Tuning a minibinder against a bacterial YdhG-like protein

The target is a bacterial YdhG-like domain-containing protein, and the sequence used may be just one domain of it. The site is a set of strands and their neighboring loops, which a 65-residue minibinder faces with its first two helices. All structures and binding effects here are computed, and none has been tested experimentally.

Target sequence: MSLSDQIEQYLASVPEPKQTDLRALYALVSELLPGGQRWFFDGLDASGKVVSNPNIGFGAYQKAYADGTVKPFYQIGISANATGLSVYVMGIDDRRYLPGKYSGTIGKANVTGYCVKFRALKDVHIDVLTNLLRDGLAHSSRCS

Starting binder: DEEERFEKLANELEELLFEFFLKYIDEDHSELLRRIFRRGQSYIESGDIDGIIQLIAEIREYLSQ

Modelled complex:
């Protein structure tokens, strides 16, 4: 099964109305990274047991880990979960940066050091989210 | 109010579940990941605020190691 088939199978598995919103997020990030690498984590361990929500990744940057290793990881991730939708913006070291810059204007969303979480896309000002994504991509692209 | 409190705690737990997954997926801790994820989903689905609070504390302790 190809990567794009796995991603489509995941998207199709998400119940409405979250599926429509997740597909819109996929399209938005795809437009911002039109040649970027795609990733898919199905949320299963080696024995097929569920260990996390699935997530779709976009782009690649060199992520540093606590043990001193550096490996590629995605720049932007998206996921549906029990509480709504999550957008993961990887590679920004200052955990005050995103909430300080965007929480006041993004709408009904929770913004943490790397995560934008909301119940529905209609609750979010799309122009602000798009700027946040461009900003995050600019940060992590400097670490490619 | 209690609905707002539940939503804040559930959102916090969902983010910690992701962070826990990222830390332990490559460290051969599949059974621990499975149990933590399953508990988290169960507490959120049932509205178990006390369970969510307990699990948040447990995950934060793991992440501090």
């Amino acid at each position: 099964m190809s990567l794009s088939d796995q991603i489509e199978q995941y998207l199709a598995s998400v119940p409405e109305p979250k599926q429509t919103d997740l597909r819109a997020l996929y399209a938005l990030v795809s437009e911002l990274l039109p040649g970027g690498q795609r990733w898919f984590f199905d949320g299963l361990d080696a024995s097929g047991k569920v260990v996390s929500n699935p997530n779709i990744g976009f782009g690649a940057y060199q992520k540093a880990y606590a043990d001193g290793t550096v490996k590629p990881f995605y720049q932007i991730g998206i996921s549906a979960n029990a509480t709504g939708l999550s957008v993961y913006v990887m590679g920004i070291d200052d955990r005050r940066y995103l909430p300080g810059k965007y929480s006041g204007t993004i709408g009904k969303a929770n913004v943490t050091g790397y995560c934008v979480k909301f119940r529905a896309l209609k609750d979010v000002h799309i122009d602000v989210l798009t700027n946040l994504l461009r900003d995050g991509l600019a940060h992590s692209s400097r670490c490619s | 109010d209690e609905e707002e409190r539940f939503e804040k705690l559930a959102n916090e737990l969902e983010e910690l579940l992701f962070e826990f997954f990222l830390k332990y997926i490559d460290e051969d801790h599949s059974e621990l990941l499975r149990r933590i994820f399953r508990r988290g989903q169960s507490y959120i689905e049932s509205g178990d605020i006390d369970g969510i609070i307990q699990l948040i504390a447990e995950i934060r302790e793991y992440l501090s190691q």

In the starting model, the binder's helix 1 runs from the target's R119 past T83, Y114 and Y88 to F73. Helix 2 lies along the target's loop from D45 to N53. Mutations always refer to the binder, and each mutant is made from, and compared with, the best design so far.

1. With E15Q and L22K, predicted binding suffers badly. Originally, E15 hydrogen-bonds to the target's T112 and rests against Y114 and C115, while L22 lies on the target's F73. The mutant has no reliable modeled placement, so its contacts can't be read. Removing an acid and putting a charge on a hydrophobic contact are both plausible causes.

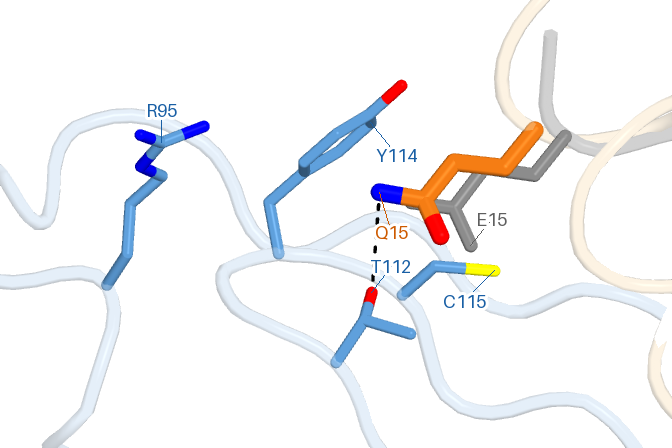
E15Q near the target's R95, T112, Y114 and C115, with the old side chain gray, the new one orange and target residues blue. These views use one predicted model apiece and draw its polar contacts as dashes; the text goes by what most predictions agree on, which may be fewer bonds.

2. The binder bearing E7W, E19L and R34D is predicted to stick far less well than the starting design. W7 trades a salt bridge with the target's R119 for packing there and on N110 and F118, and L19 settles against the target's Y114. The shorter D34 loses the target's V51, though it hydrogen-bonds to the backbone of V50. Reversing a charge beside this loop may be costly, but the mutations aren't separated.

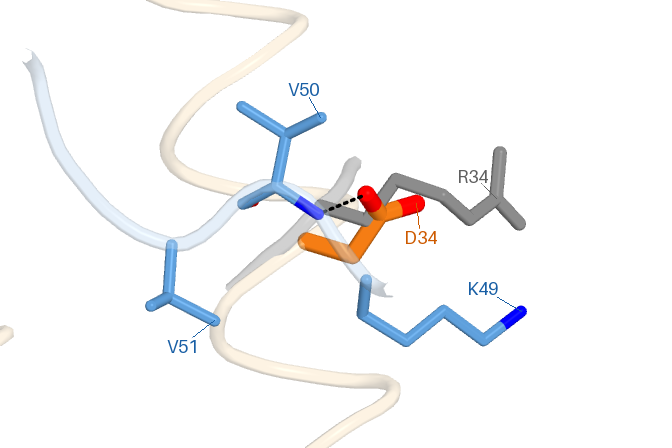
R34D beside the target's K49, V50 and V51.

3. The modeled grip of the D28K, S30A and F37Y variant loosens. Binder position 28, in a loop, has no lasting target contact either way, and A30 touches the target's D45 just as serine does. Y37 keeps phenylalanine's packing along the target's V50 to N53 and adds a hydrogen bond to N53. These contacts don't explain the loss.

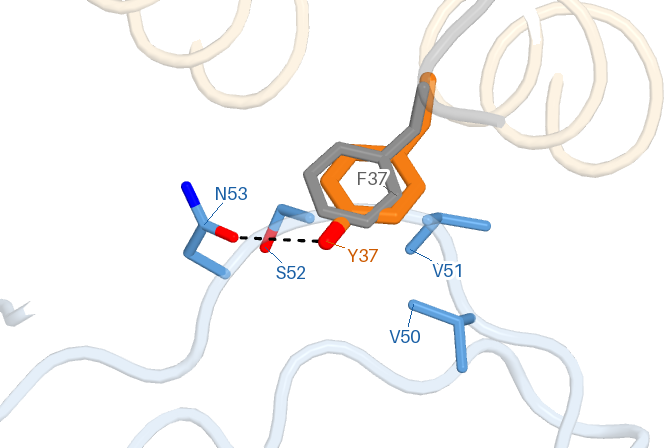
F37Y against the target's V50, V51, S52 and N53.

4. With N11M, E14Y and E15T, the complex is expected to weaken sharply. The original side chains hydrogen-bond to the target: N11 to T83, E14 to N53 and the A82 backbone, and E15 to T112. The replacements still pack nearby, and T15 has a backbone-mediated hydrogen bond with the target's Y114, but the original bonds are gone. Packing seems a poor substitute along this polar stretch.

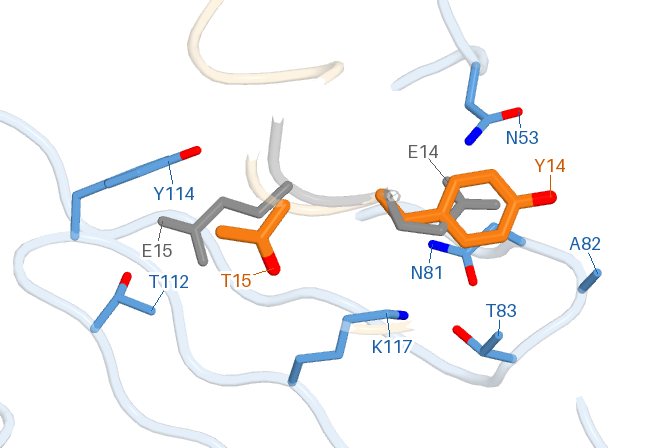
E14Y and E15T among the target's N53, N81, A82, T83, T112, Y114 and K117.

5. As for F37H and I44Y, computed binding suffers heavily. The smaller, more polar H37 stays on the target's V50 to S52 but loses N53. Where I44 only grazes the target's A82 and T83, Y44 packs on both and hydrogen-bonds to the A82 backbone. The binder's E14 loses its own hold on those residues, so the tyrosine may be displacing a useful contact.

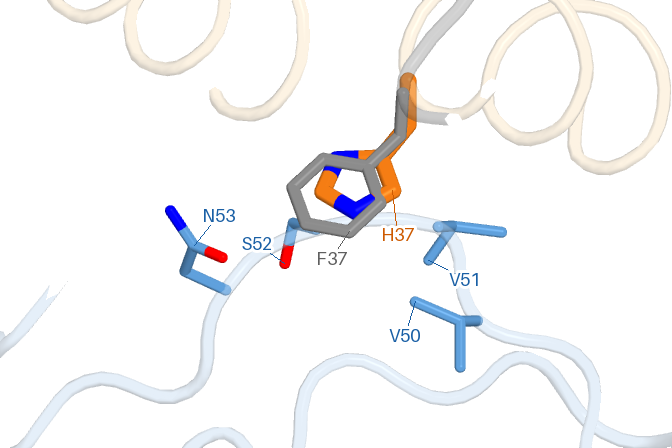
F37H beside the target's V50, V51, S52 and N53.

6. The binder carrying E7L and F37N is predicted to stick less well than the starting design. L7 touches the target's R119 but cannot form a salt bridge. N37 reaches only V51 of the target loop that phenylalanine covers from V50 to N53. That suggests the loop wants a broad ring against it, although E7L could contribute.

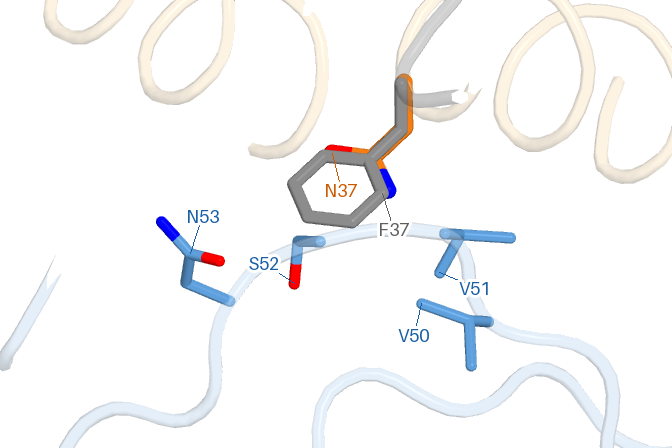
F37N next to the target's loop from V50 to N53.

7. The predicted grip of the E3K, E15G and F18M variant loosens greatly. Binder position 3 stays clear of the target. G15 has no side chain to bond with the target's T112, and glycine also tends to destabilize helices. M18 keeps the target's Y88 and picks up N55, but gives up the Y114 contact that phenylalanine makes. The changes at 15 and 18 are the likely causes.

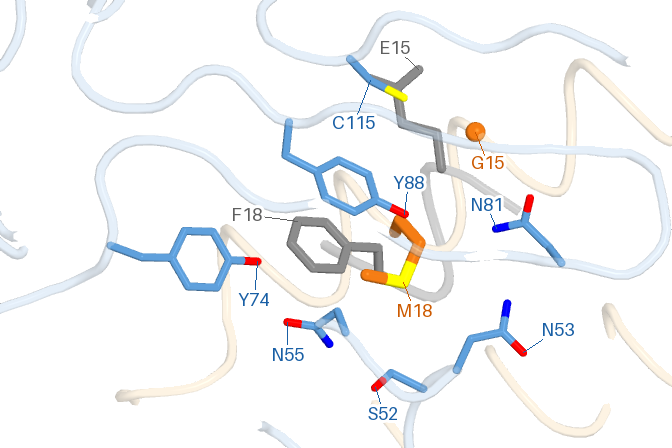
F18M and E15G with the target's N53, N55, Y74, Y88 and C115.

8. With E7R and F37Y, the complex is expected to hold about as before. R7 replaces the salt bridge to the target's R119 with a nearby like charge, while Y37 again keeps the loop packing and hydrogen-bonds to the target's N53. Unless these effects cancel, the salt bridge is dispensable and tyrosine is acceptable at 37, pointing to the other mutations in mutant 3.

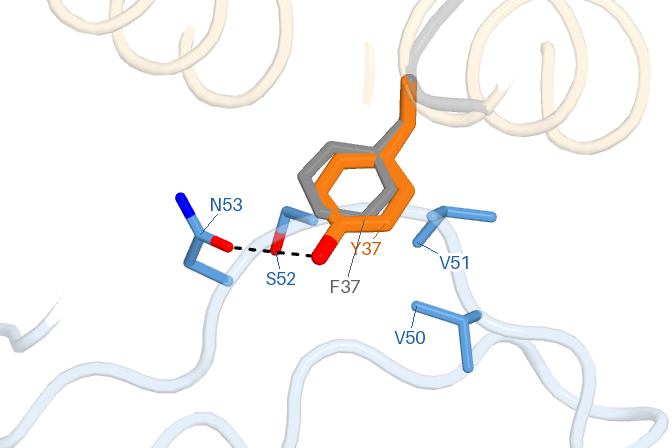
F37Y alongside the target's V50 to N53.

9. In the case of N11M, E14N and F37Y, predicted binding suffers. M11 packs on the target's K117 and F118 but forfeits the hydrogen bond to T83. N14 retains only the target's N81, losing N53, A82 and T83. Y37 behaves as it does in mutant 8, so the lost polar contacts at 11 and 14 are the better suspects.

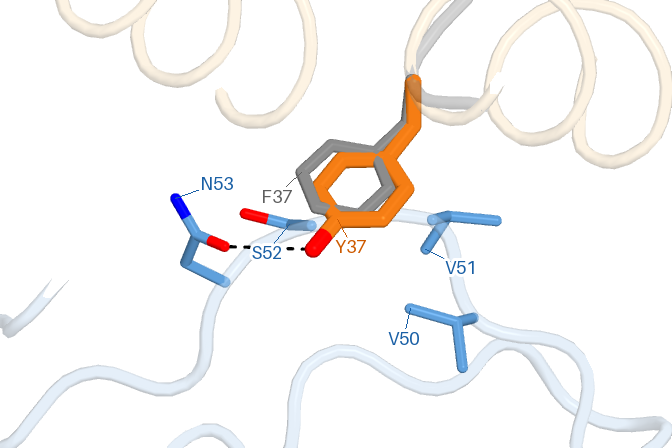
F37Y and the target's V50, V51, S52 and N53.

10. The binder bearing E2R, R39A and S42A sticks less well than the starting design in the prediction. None of these positions has a persistent target contact before or after. The interface offers no explanation, though an effect on the binder's own helices is possible.

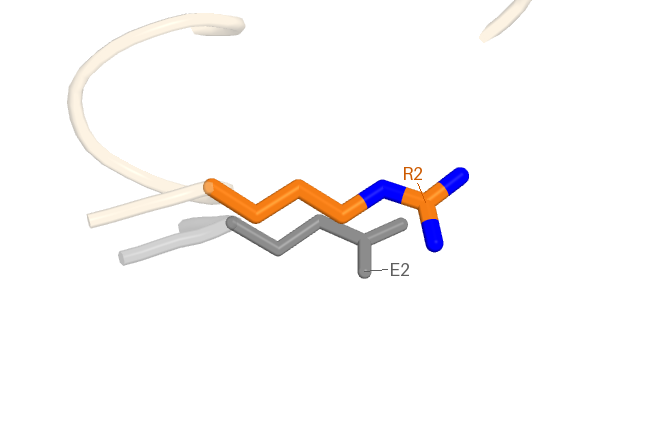
E2R, with no target residue close enough to draw.

11. The modeled grip of the F21W and S30A variant tightens. F21 lies on the target's V51 and S52, whereas the larger W21 leaves V51, spans F41, S52 and N55, and hydrogen-bonds to S52. A30 keeps its contact with the target's D45. The indole's extra reach probably explains the gain, although alanine may help by favoring the helix. Both mutations are carried forward in the new best design so far.

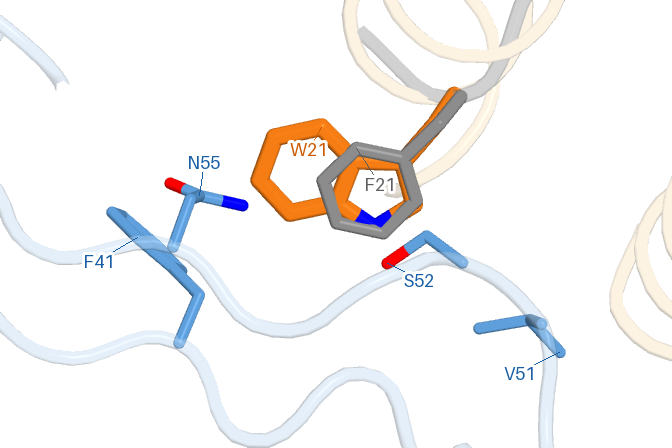
F21W among the target's F41, V51, S52 and N55.

12. With E7W and E19Y, the complex is predicted to stay about as strong. E7 now only brushes the target's R119, and W7 packs on K117, F118 and R119 and hydrogen-bonds to the T83 backbone. Y19, like the glutamate, scarcely meets the target's Y114. The added contacts bring no net benefit, so neither mutation is kept. Tolerance of E7W here also makes it a weaker suspect in mutant 2.

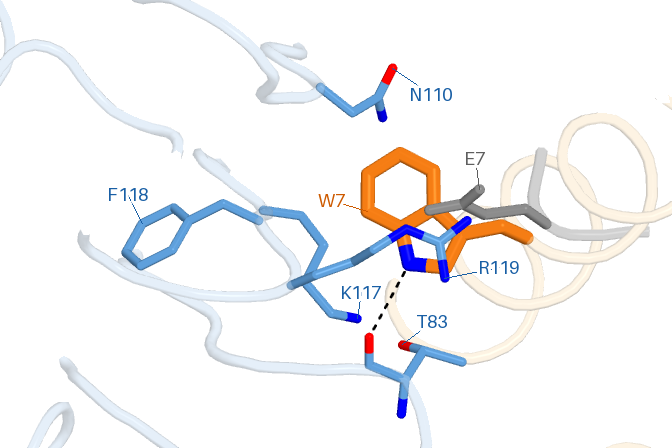
E7W near the target's T83, N110, K117, F118 and R119.

13. As for E15Y, F18Y and D26Q, computed binding drops steeply. Y15 keeps glutamate's packing but loses the hydrogen bond to the target's T112. Y18 stays on the target's Y88 and Y114 and adds a hydrogen bond to Y74. Q26, in the binder's loop, touches the target's Y65 and turns a salt bridge with K71 into a neutral hydrogen bond. Losing the acids or crowding the aromatic patch could be responsible.

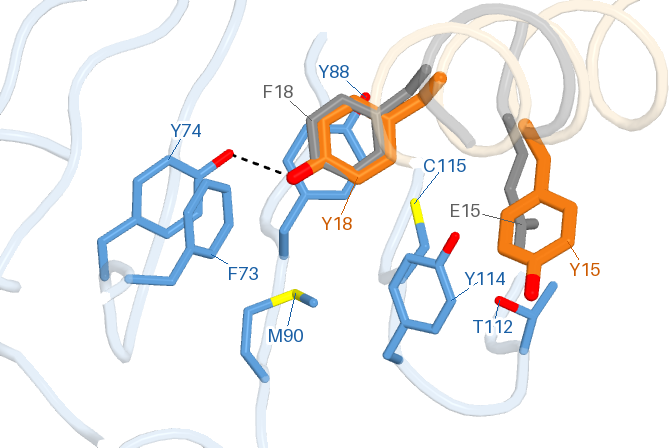
E15Y and F18Y with the target's F73, Y74, Y88, M90, T112, Y114 and C115.

14. The binder carrying E14T and F18V is predicted to stick far less well than the best design so far, and it sits differently on the target. T14 still hydrogen-bonds to the target's N53 but leaves N81 to T83. V18 keeps the target's Y88 and moves from Y114 toward S52 and N53. The original pair may help fix the binder's position, which these short, beta-branched residues seem unable to do.

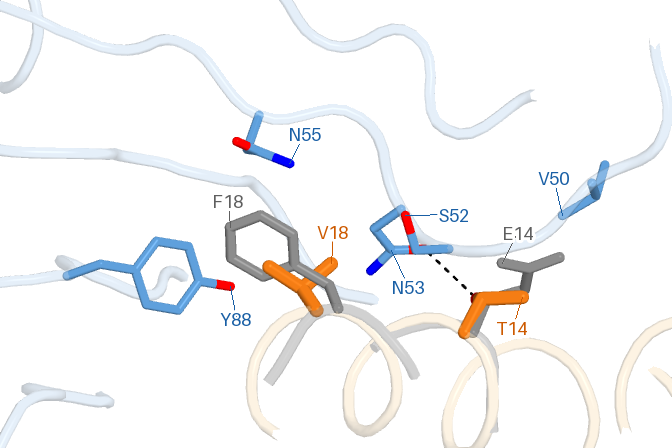
E14T and F18V near the target's S52, N53, N55 and Y88, with the old binder laid onto the new pose.

15. The predicted grip of the E14Y, E15L and F37N variant loosens. Y14 keeps glutamate's contacts with the target's N81 to T83 but not its bond to N53. L15 preserves the packing without the hydrogen bond to the target's T112, and N37 again reaches only the target's V51. Each gives something up, so the blame can't be assigned.

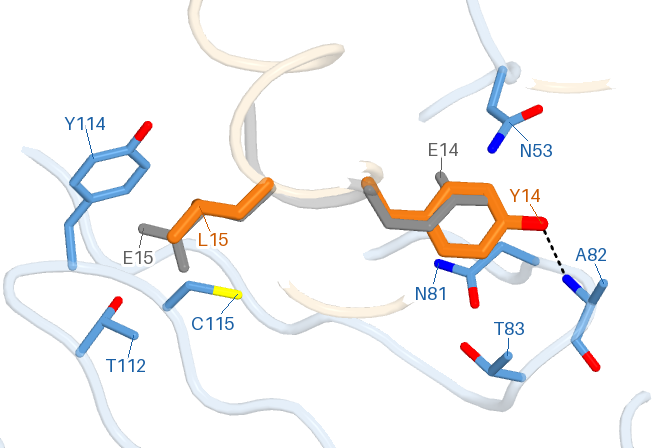
E14Y and E15L beside the target's N53, N81, A82, T83, T112, Y114 and C115.

16. With E7R and E14D, the complex is expected to hold about as before. R7 loses what little contact E7 has with the target's R119. D14 gives up the bonds to the target's N53 and A82, but hydrogen-bonds to N81 and forms a salt bridge with K117. Since the other replacements at 14 all appear in weaker mutants, the acid may matter more than its exact partners. Neither mutation is kept.

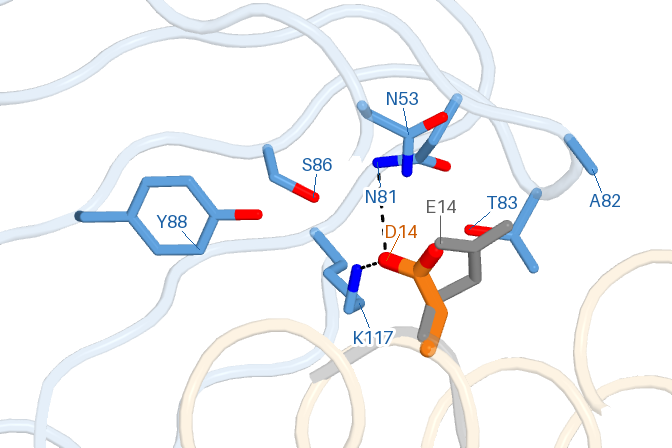
E14D among the target's N53, N81, A82, T83, Y88 and K117.

17. In the case of I25M, R38K and E45A, predicted binding improves. I25 has no steady hold on the target, while the longer, flexible M25 reaches the target's F41, which the binder's W21 also touches. Binder positions 38 and 45 stay off the interface, and the binder's E19 gains a salt bridge with the target's R95. Fuller coverage of F41 is a plausible cause, though it isn't isolated. All three mutations are carried forward.

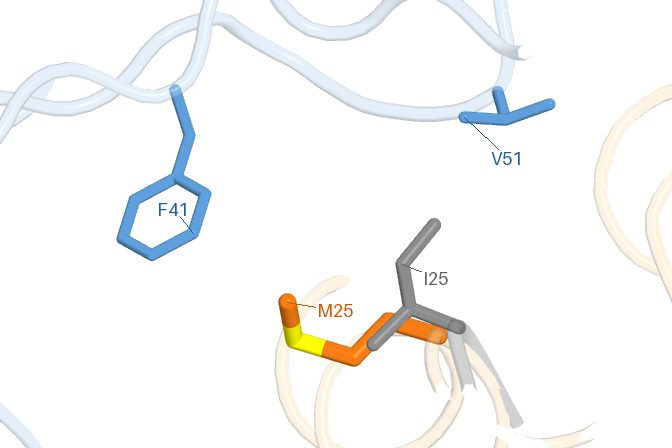
I25M near the target's F41 and V51.

18. The binder bearing W21F, L22I and F37H is predicted to stick less well than the best design so far. F21 keeps the target's F41 and S52 but swaps N55 for V51. I22 stays on the target's F73 and loses K63, and H37 loses the target's V50. Thinner packing at these positions probably adds up.

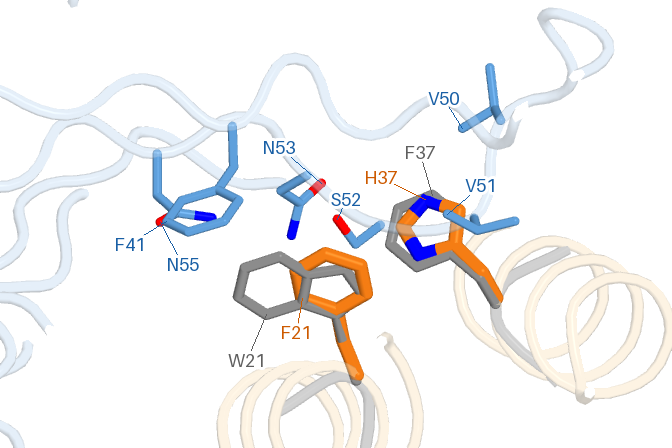
F37H and W21F with the target's F41, V50 to N53, and N55.

The best design overall is mutant 17, which adds F21W, S30A, I25M, R38K and E45A to the starting binder. It is predicted to bind far better than the start, and its interface is modeled with confidence.

Final binder: DEEERFEKLANELEELLFEFWLKYMDEDHAELLRRIFKRGQSYIASGDIDGIIQLIAEIREYLSQ

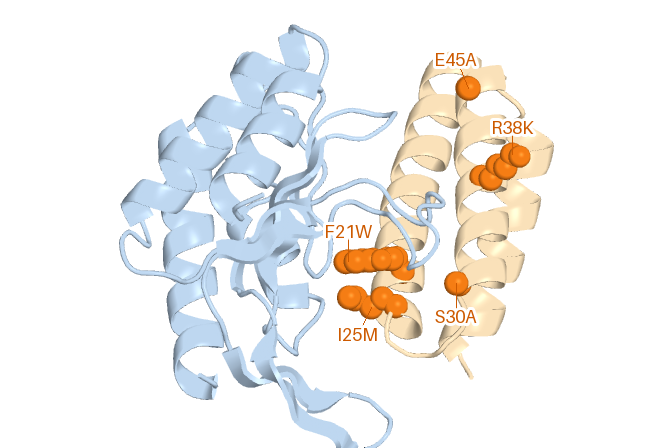
The final complex, with the target pale blue, the binder pale orange and the side chains that differ from the start as orange spheres.

So what does this target want? Every mutant combines mutations, so the preferences at single positions are inferences. The predictions favor a hydrophobic face on the binder: phenylalanine at 18 against the target's Y88 and Y114, leucine at 22 against F73, and tryptophan at 21 with methionine at 25 against F41. Binder position 37 seems to need a six-membered aromatic ring along the target's V50 to N53, with phenylalanine the safer choice and tyrosine tolerated in one combination.

Beside that face, the predictions favor polar side chains on the binder: asparagine at 11 for the target's T83, an acid at 14 near N81, and glutamate at 15 for T112. The final model also pairs the binder's E19 and D26 with the target's R95 and K71, while binder position 7 looks fairly permissive.

They argue against removing the acids at binder positions 14 and 15, replacing F18, or putting histidine or asparagine at 37. Lysine at 22, aspartate at 34 and tyrosine at 44 each appear only in a mutant predicted to be much weaker, so treat them cautiously. Even changes away from the interface can lower predicted binding, and an extra contact does not guarantee a gain.